The starting design is a minibinder of 91 residues, modelled with its first two helices resting against a bacterial 8-oxo-dGTP diphosphatase.

Target sequence: MKQIQVAAGIIEENNKVLICQRHQAGEMPLKWEFPGGKIEPKETGPECLQRELWEELSIQASVGRLVSHTRHVYERHGSVAIEVHLFFYQIENYIGEMENNVFEQIRWVSRRELIRYDFLEADLDVVGMLFNGHI

Starting binder sequence: MTLFELYNYVNKPIKGFSKKDKYAVKRLFSKLYREIQNNPLTFEQFEALLEEEMAGDERIQGMSPETQKTVRELMREVYRIIREEGFKPNQ

Structure prediction before any mutation:
Amino acid sequence: MKQIQVAAGIIEENNKVLICQRHQAGEMPLKWEFPGGKIEPKETGPECLQRELWEELSIQASVGRLVSHTRHVYERHGSVAIEVHLFFYQIENYIGEMENNVFEQIRWVSRRELIRYDFLEADLDVVGMLFNGHI
Amino acid sequence: MTLFELYNYVNKPIKGFSKKDKYAVKRLFSKLYREIQNNPLTFEQFEALLEEEMAGDERIQGMSPETQKTVRELMREVYRIIREEGFKPNQ
Repeated sequence: MKQIQVAAGIIEENNKVLICQRHQAGEMPLKWEFPGGKIEPKETGPECLQRELWEELSIQASVGRLVSHTRHVYERHGSVAIEVHLFFYQIENYIGEMENNVFEQIRWVSRRELIRYDFLEADLDVVGMLFNGHI
Repeated sequence: MTLFELYNYVNKPIKGFSKKDKYAVKRLFSKLYREIQNNPLTFEQFEALLEEEMAGDERIQGMSPETQKTVRELMREVYRIIREEGFKPNQ
């Protein structure tokens, strides 16, 4: 089974969390997710997240504690199953003016509003934790 | 100098690029920055890596030859700054 490690960021300001919609032209189009990406060789989760947030949103983030580590298995027709390990970090703060460089759209939503959005299956546990106040 | 500080130091030639073109360049820049940091590449090895990465990126391949030349020169400047001027990245 092929393994992939992903870092994702929880950015919360004024009781709202940043969520991002995947581009229409790609895998799992128009699904919602927390921003981040695949951890590269010799890269830590925090380093990856700093890089990805800069690439995707033009911000320089201070990455805080790991708040969740989840595992999700994707099975594709005719393909080897892929096990994705998602490492969710709290973002302590950031500098720079946030820009959407890659997503279909980005939104600031309250924790209660999260359940209204069609998230990637892999993100649903974290959505639940945020909704319930567990993290 | 951090990844962000180095990019801001060298990015003048591409400031007029579209958002999508800038995103492709930022991804190329991030990749090369890490490769140079993690491996003691000669200039010849760096040039081979640069060409391989550019050839593998559809957005960059769609740029005009002049625009691709601008991107190449920017990445060569990145190599020179890191390897010849003693740049040390922050954590």

All structures and binding effects here are computed estimates, untested by experiment.

From binder helix 1, Leu3, Phe4 and Tyr7 gather around target Trp54, with Phe4 also reaching target Gln50 and Gln60. From helix 2, Lys26 and Phe29 meet the same tryptophan, Tyr23, Arg27 and Ser30 contact target Glu55, and Arg34 pairs with target Glu43. Every swap is made in the binder, and each mutant is compared with the template, meaning the best design so far.

Does serine in place of Tyr23 reduce binding to the target?

Prediction: Yes, it reduces it sharply. The helix 2 tyrosine lies against target Glu55 and Val102, whereas serine only grazes target Asn101 and Val102. It is probably too small to cover this patch.

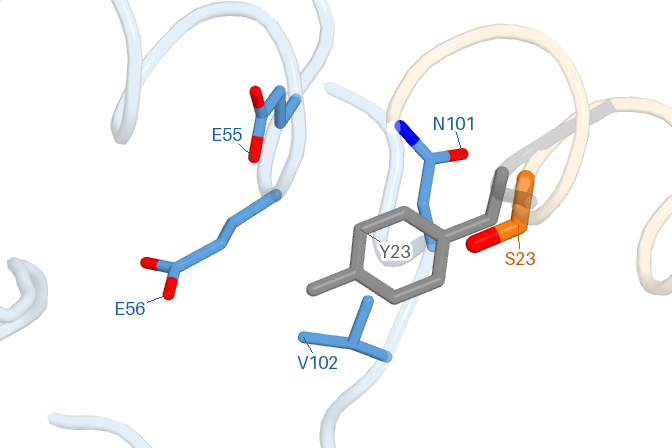
Serine in place of Tyr23 near target Glu55 and Val102, with the old side chain gray, the new one orange and target residues blue. Dashes in these pictures mark polar contacts in a single prediction; the text follows the consensus of the predictions, so the two can differ.

What's the binding outcome of tryptophan in place of Tyr23?

Prediction: A reduction. Tryptophan meets target Glu55 and Val102 just as tyrosine does, so the contacts alone do not explain the loss. The larger ring may fit less comfortably.

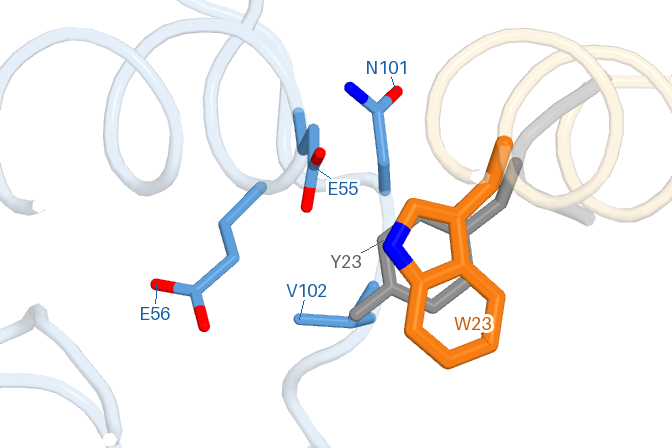
Tryptophan in place of Tyr23, beside target Glu55 and Val102.

Is the mutant with glutamate in place of Arg34 likely to gain or lose affinity?

Prediction: Likely to lose a great deal. Arg34, on helix 2, forms a salt bridge with target Glu43, and the mutant has no reliable modelled placement. Reversing the charge plausibly turns attraction into repulsion.

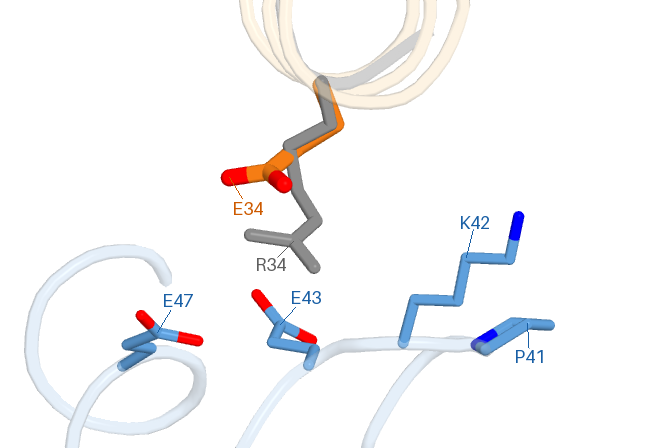
Glutamate in place of Arg34, overlaid on the template's pose near target Lys42, Glu43 and Glu47.

Would tyrosine in place of Lys26 improve on the template?

Prediction: No, a large setback. From helix 2, lysine stretches along target Trp54 and Glu55 and hydrogen bonds to the Trp54 backbone. How the mutant sits is uncertain, but a rigid ring seems a poor substitute for a flexible chain tipped with an amine.

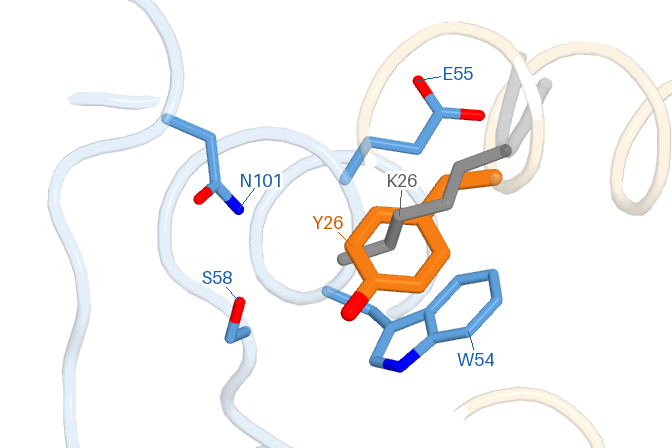
Tyrosine in place of Lys26, with target Trp54, Glu55 and Ser58.

Weaker or stronger: the binder with methionine in place of Lys26 and isoleucine in place of both Arg27 and Arg34?

Prediction: Much weaker. The original helix 2 residues engage target Trp54, Glu55 and Glu43, while the mutant finds no convincing pose. Stripping positive charge from opposite these glutamates is a likely cause, though no single swap can be blamed.

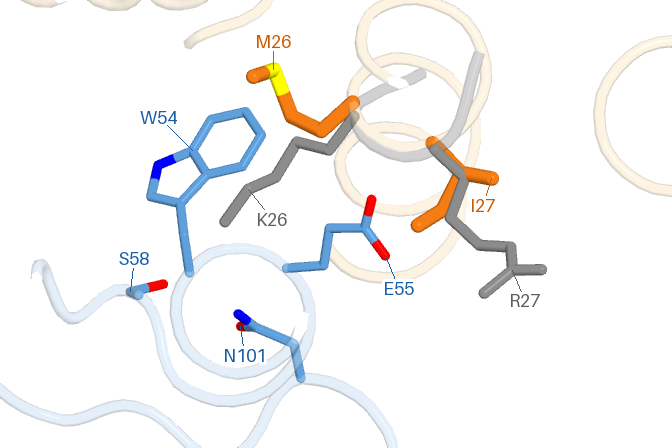
Methionine in place of Lys26 and isoleucine in place of Arg27, overlaid on the template's pose near target Trp54 and Glu55.

Does valine in place of Tyr7 reduce binding to the target?

Prediction: Yes, it reduces it. Valine keeps this helix 1 position against target Trp54 and adds Gln60. Binder Asn8 and Asn11 gain hydrogen bonds to target Gln60 and Trp54 respectively, and binder Phe4 reaches target Ile95. However, binder Leu3 and Phe4 both leave Trp54, which may outweigh the gains. Valine's branching near the backbone also tends to suit helices poorly.

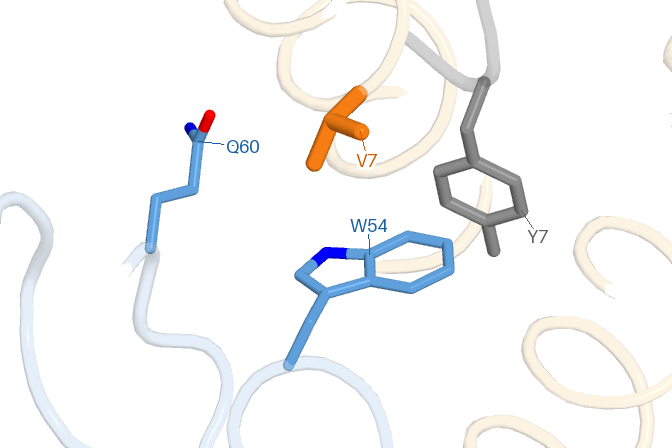
Valine in place of Tyr7, beside target Trp54 and Gln60.

What's the binding outcome of methionine in place of Phe4?

Prediction: An improvement, and this mutant becomes the template. Methionine retains target Gln50 and Gln60, gives up Trp54, and hydrogen bonds to Gln60 through its backbone. Along helix 1, Leu3 also leaves target Trp54, but Val10 now touches it, Asn11 hydrogen bonds to it, and Asn8 bonds to target Gln60. A flexible side chain may let the helix settle better than the stiff ring allows.

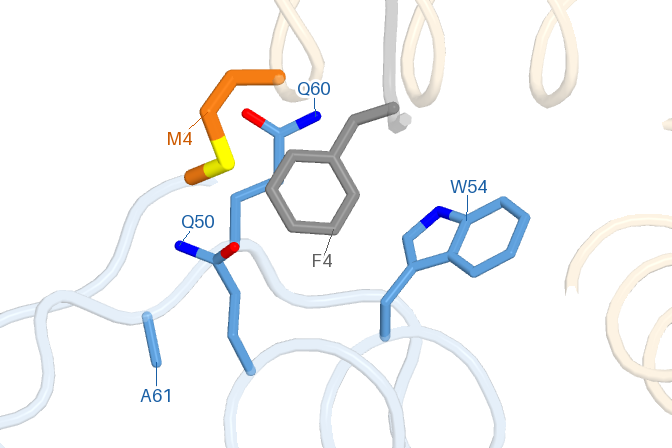
Methionine in place of Phe4, with target Gln50, Trp54 and Gln60.

Is the mutant with leucine in place of Tyr23 likely to gain or lose affinity?

Prediction: Likely to lose affinity. In this template, tyrosine spans target Glu55, Glu56 and Val102, and leucine misses Glu56. Binder Met4 gains target Ala61, but binder Asn8 loses its bond to target Gln60. Together with serine and tryptophan, this suggests that tyrosine's particular shape and polar tip suit the site.

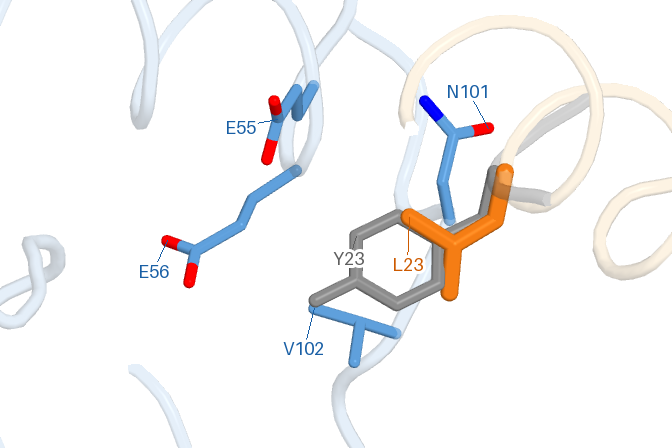
Leucine in place of Tyr23, near target Glu55, Glu56 and Val102.

Would glutamine in place of Asn11 improve on the template?

Prediction: Yes, an improvement, carried forward alongside Met4. Both amides hydrogen bond from helix 1 to target Trp54, and asparagine also leans against it. No added contact accounts for the gain, although glutamine's extra length may allow better bond geometry.

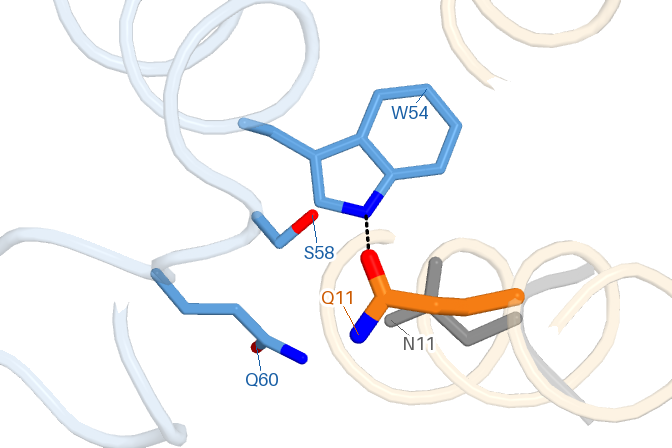
Glutamine in place of Asn11, with target Trp54, Ser58 and Gln60.

Weaker or stronger: the binder with lysine in place of Pro89?

Prediction: Neither. This loop proline has no lasting contact with the target, and lysine only brushes target Glu47. Opposite charges meeting so loosely probably contribute little, and the template keeps proline.

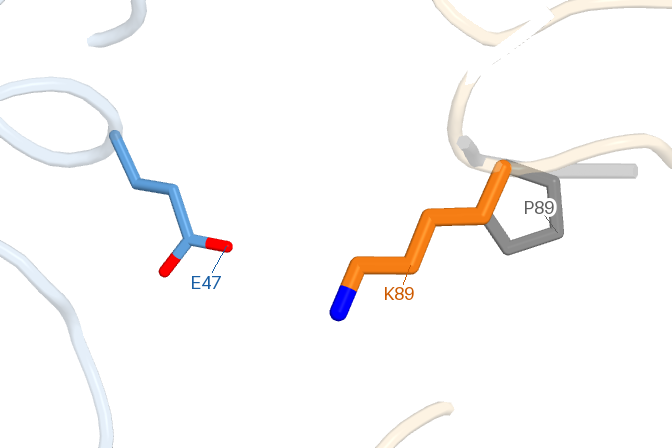
Lysine in place of Pro89, near target Glu47.

Does threonine in place of Ile36 reduce binding to the target?

Prediction: No, binding holds. Although the position is on helix 2, neither side chain engages the target consistently, which probably explains the tolerance. The swap is not kept.

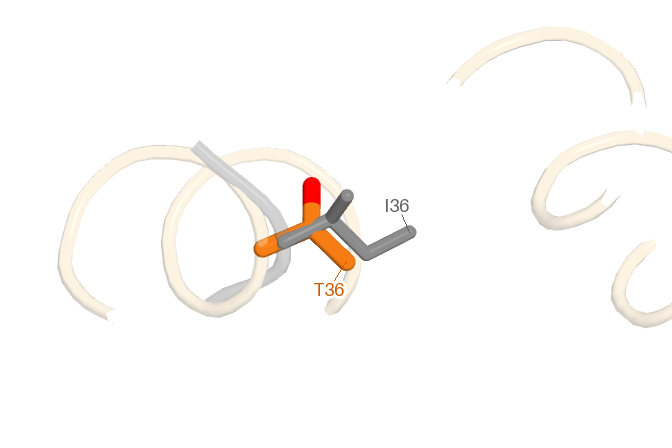
Threonine in place of Ile36, with no target residue close enough to draw.

What's the binding outcome of serine in place of Lys22?

Prediction: A large reduction. The helix 2 lysine forms a salt bridge with target Glu99, while serine holds no partner and the binder shifts. Binder Tyr7 and Asn8 lose target Gln60, and binder Val10 loses target Trp54, though Met4 picks it up. The salt bridge thus appears to help position even the other helix.

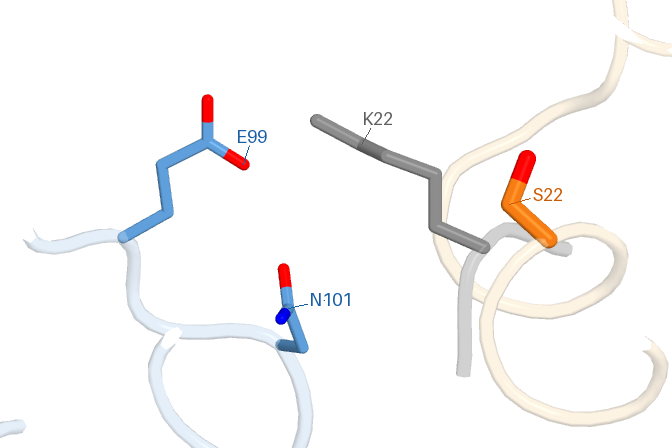
Serine in place of Lys22, near target Glu99 and Asn101.

Is the mutant with alanine in place of Lys26 likely to gain or lose affinity?

Prediction: Likely to lose heavily. Lysine here hydrogen bonds to target Ser58 as well as the Trp54 backbone, and lies along Trp54 and Glu55. The alanine mutant cannot be placed with confidence. Since small and bulky replacements both fare badly, lysine's combination of reach and charged tip seems to matter.

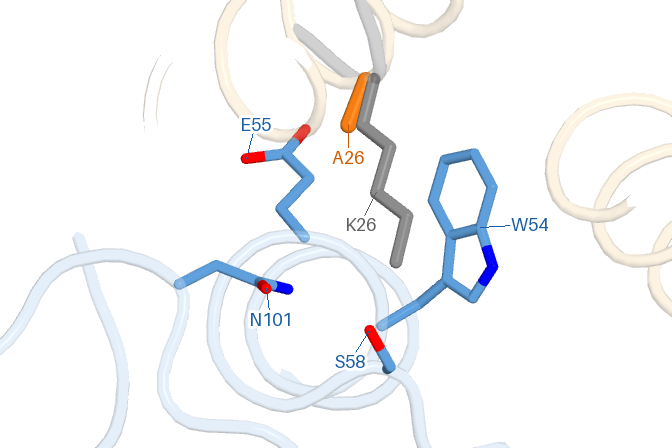
Alanine in place of Lys26, overlaid on the template's pose near target Trp54, Glu55 and Ser58.

Would leucine in place of Gln11 improve on the template?

Prediction: No, a severe setback. Leucine's side chain cannot make glutamine's hydrogen bond to target Trp54, and no dependable pose emerges. A tryptophan can look like an invitation for a greasy neighbor, but this position apparently needs a polar group.

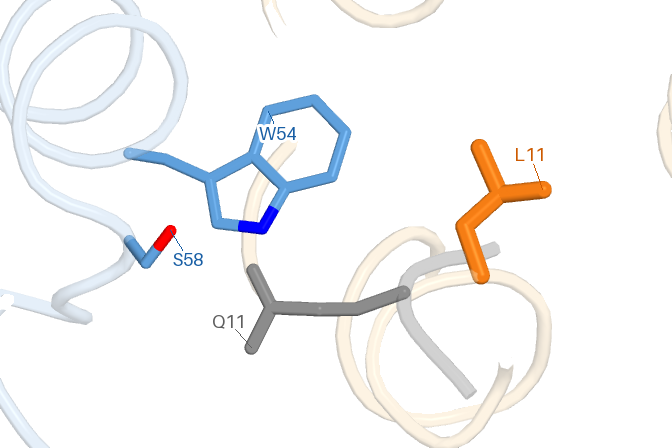
Leucine in place of Gln11, overlaid on the template's pose near target Trp54 and Ser58.

Weaker or stronger: the binder with tyrosine in place of Phe29?

Prediction: Weaker. Either ring reaches from helix 2 to target Trp54, and binder Gln11 even gains packing there, so the contacts leave the loss unexplained. One possibility is the cost of burying a hydroxyl without a partner.

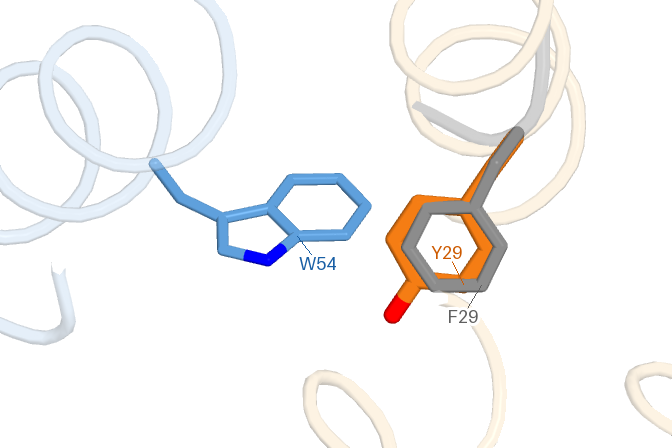
Tyrosine in place of Phe29, beside target Trp54.

Does leucine in place of Tyr7 reduce binding to the target?

Prediction: No, binding holds. Leucine preserves tyrosine's contacts with target Trp54 and Gln60, and binder Gln11 nestles against Trp54. An aromatic ring seems dispensable here, and leucine's length or ease in a helix may explain why it is tolerated when valine, on an earlier template, is not. The template is unchanged.

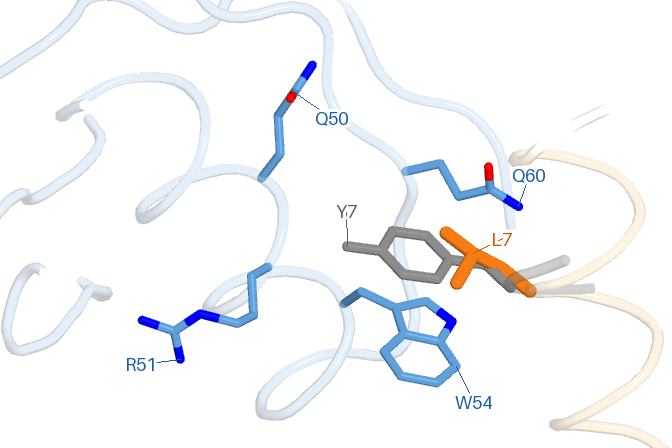
Leucine in place of Tyr7, with target Trp54 and Gln60.

What's the binding outcome of tyrosine in place of Ser30?

Prediction: A large reduction. Both residues touch target Arg51 from helix 2, but tyrosine trades serine's hydrogen bond with target Glu55 for one with Glu43. Binder Gln11 gains target Ser58, and binder Arg34 goes from touching target Glu40 to forming a salt bridge with it. Meanwhile, binder Tyr7 and Tyr23 lose target Gln60 and Glu56 respectively. The added bulk probably disturbs the central fit more than the new bonds repay.

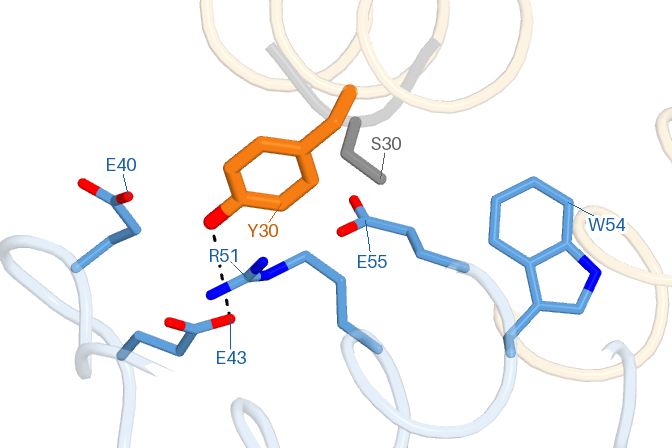
Tyrosine in place of Ser30, near target Glu43, Arg51 and Glu55.

Is the mutant with arginine in place of Tyr7, glycine in place of Pro40 and asparagine in place of Asp57 likely to gain or lose affinity?

Prediction: Likely to gain affinity, and all three swaps enter the template. Arginine maintains contact with target Trp54 and Gln60, as its long stem and flat tip can lie against a ring. Binder loop positions 40 and 57 have no persistent target contact before or after, while binder Asn38 newly meets target Lys42. The swaps arrive together, so none can take the credit alone.

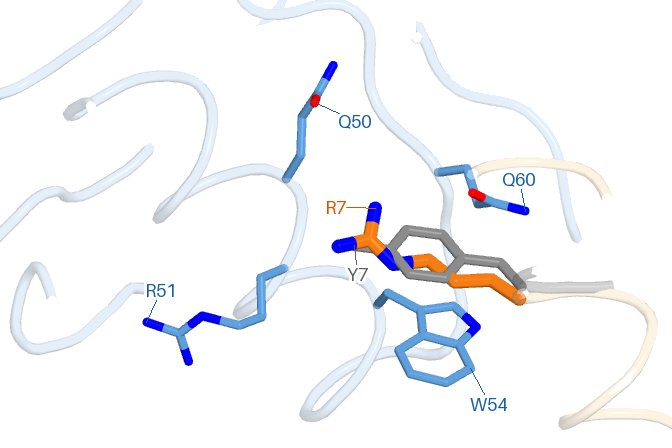
Arginine in place of Tyr7, with target Gln50, Arg51, Trp54 and Gln60.

Would tyrosine in place of Asn38 improve on the template?

Prediction: No, it's a lateral change, and asparagine stays. Tyrosine keeps this helix 2 position against target Lys42 and adds a hydrogen bond to its backbone. At the rim of an interface, such a bond may merely replace one with water.

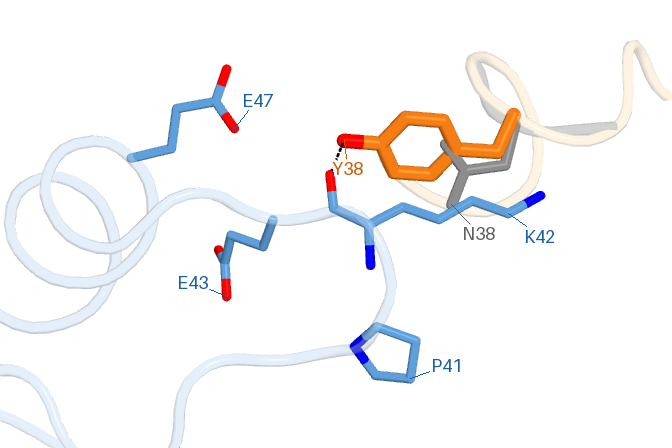
Tyrosine in place of Asn38, near target Pro41, Lys42 and Glu43.

The best design overall carries Met4, Arg7, Gln11, Gly40 and Asn57. It is predicted to bind far better than the starting design, and its interface is modelled with confidence.

Final binder sequence: MTLMELRNYVQKPIKGFSKKDKYAVKRLFSKLYREIQNNGLTFEQFEALLEEEMAGNERIQGMSPETQKTVRELMREVYRIIREEGFKPNQ

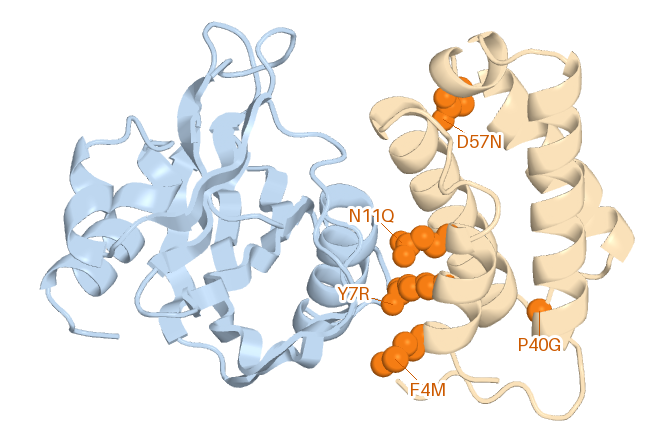
The whole final complex, with the target pale blue, the binder pale orange and side chains that differ from the start as orange spheres.

The predictions favor a binder that surrounds target Trp54 with both nonpolar surface and hydrogen bonds. On binder helix 1, that means flexible methionine at 4 and asparagine at 8 against target Gln60, with valine at 10 and an amide at 11, preferably glutamine, against Trp54. Position 7 accommodates tyrosine, leucine or, alongside the loop swaps, arginine.

On binder helix 2, they favor lysine at 22 for target Glu99, lysine at 26 for target Ser58 and the Trp54 backbone, tyrosine at 23 across target Glu55, Glu56 and Val102, phenylalanine at 29 beside Trp54, and a small serine at 30 bonded to Glu55. Binder arginines at 27 and 34 remain beside target glutamates, although both also lie near the like charge of target Arg51, and Arg34 ends up against target Glu40 without its original salt bridge.

The predictions argue against replacing Lys22, Tyr23 or Lys26 in the binder, and against valine at 7, leucine at 11, a hydroxyl on the ring at 29, a bulky ring at 30 or negative charge at 34. Single swaps at the periphery, at positions 36, 38 and 89, leave expected binding about where it is.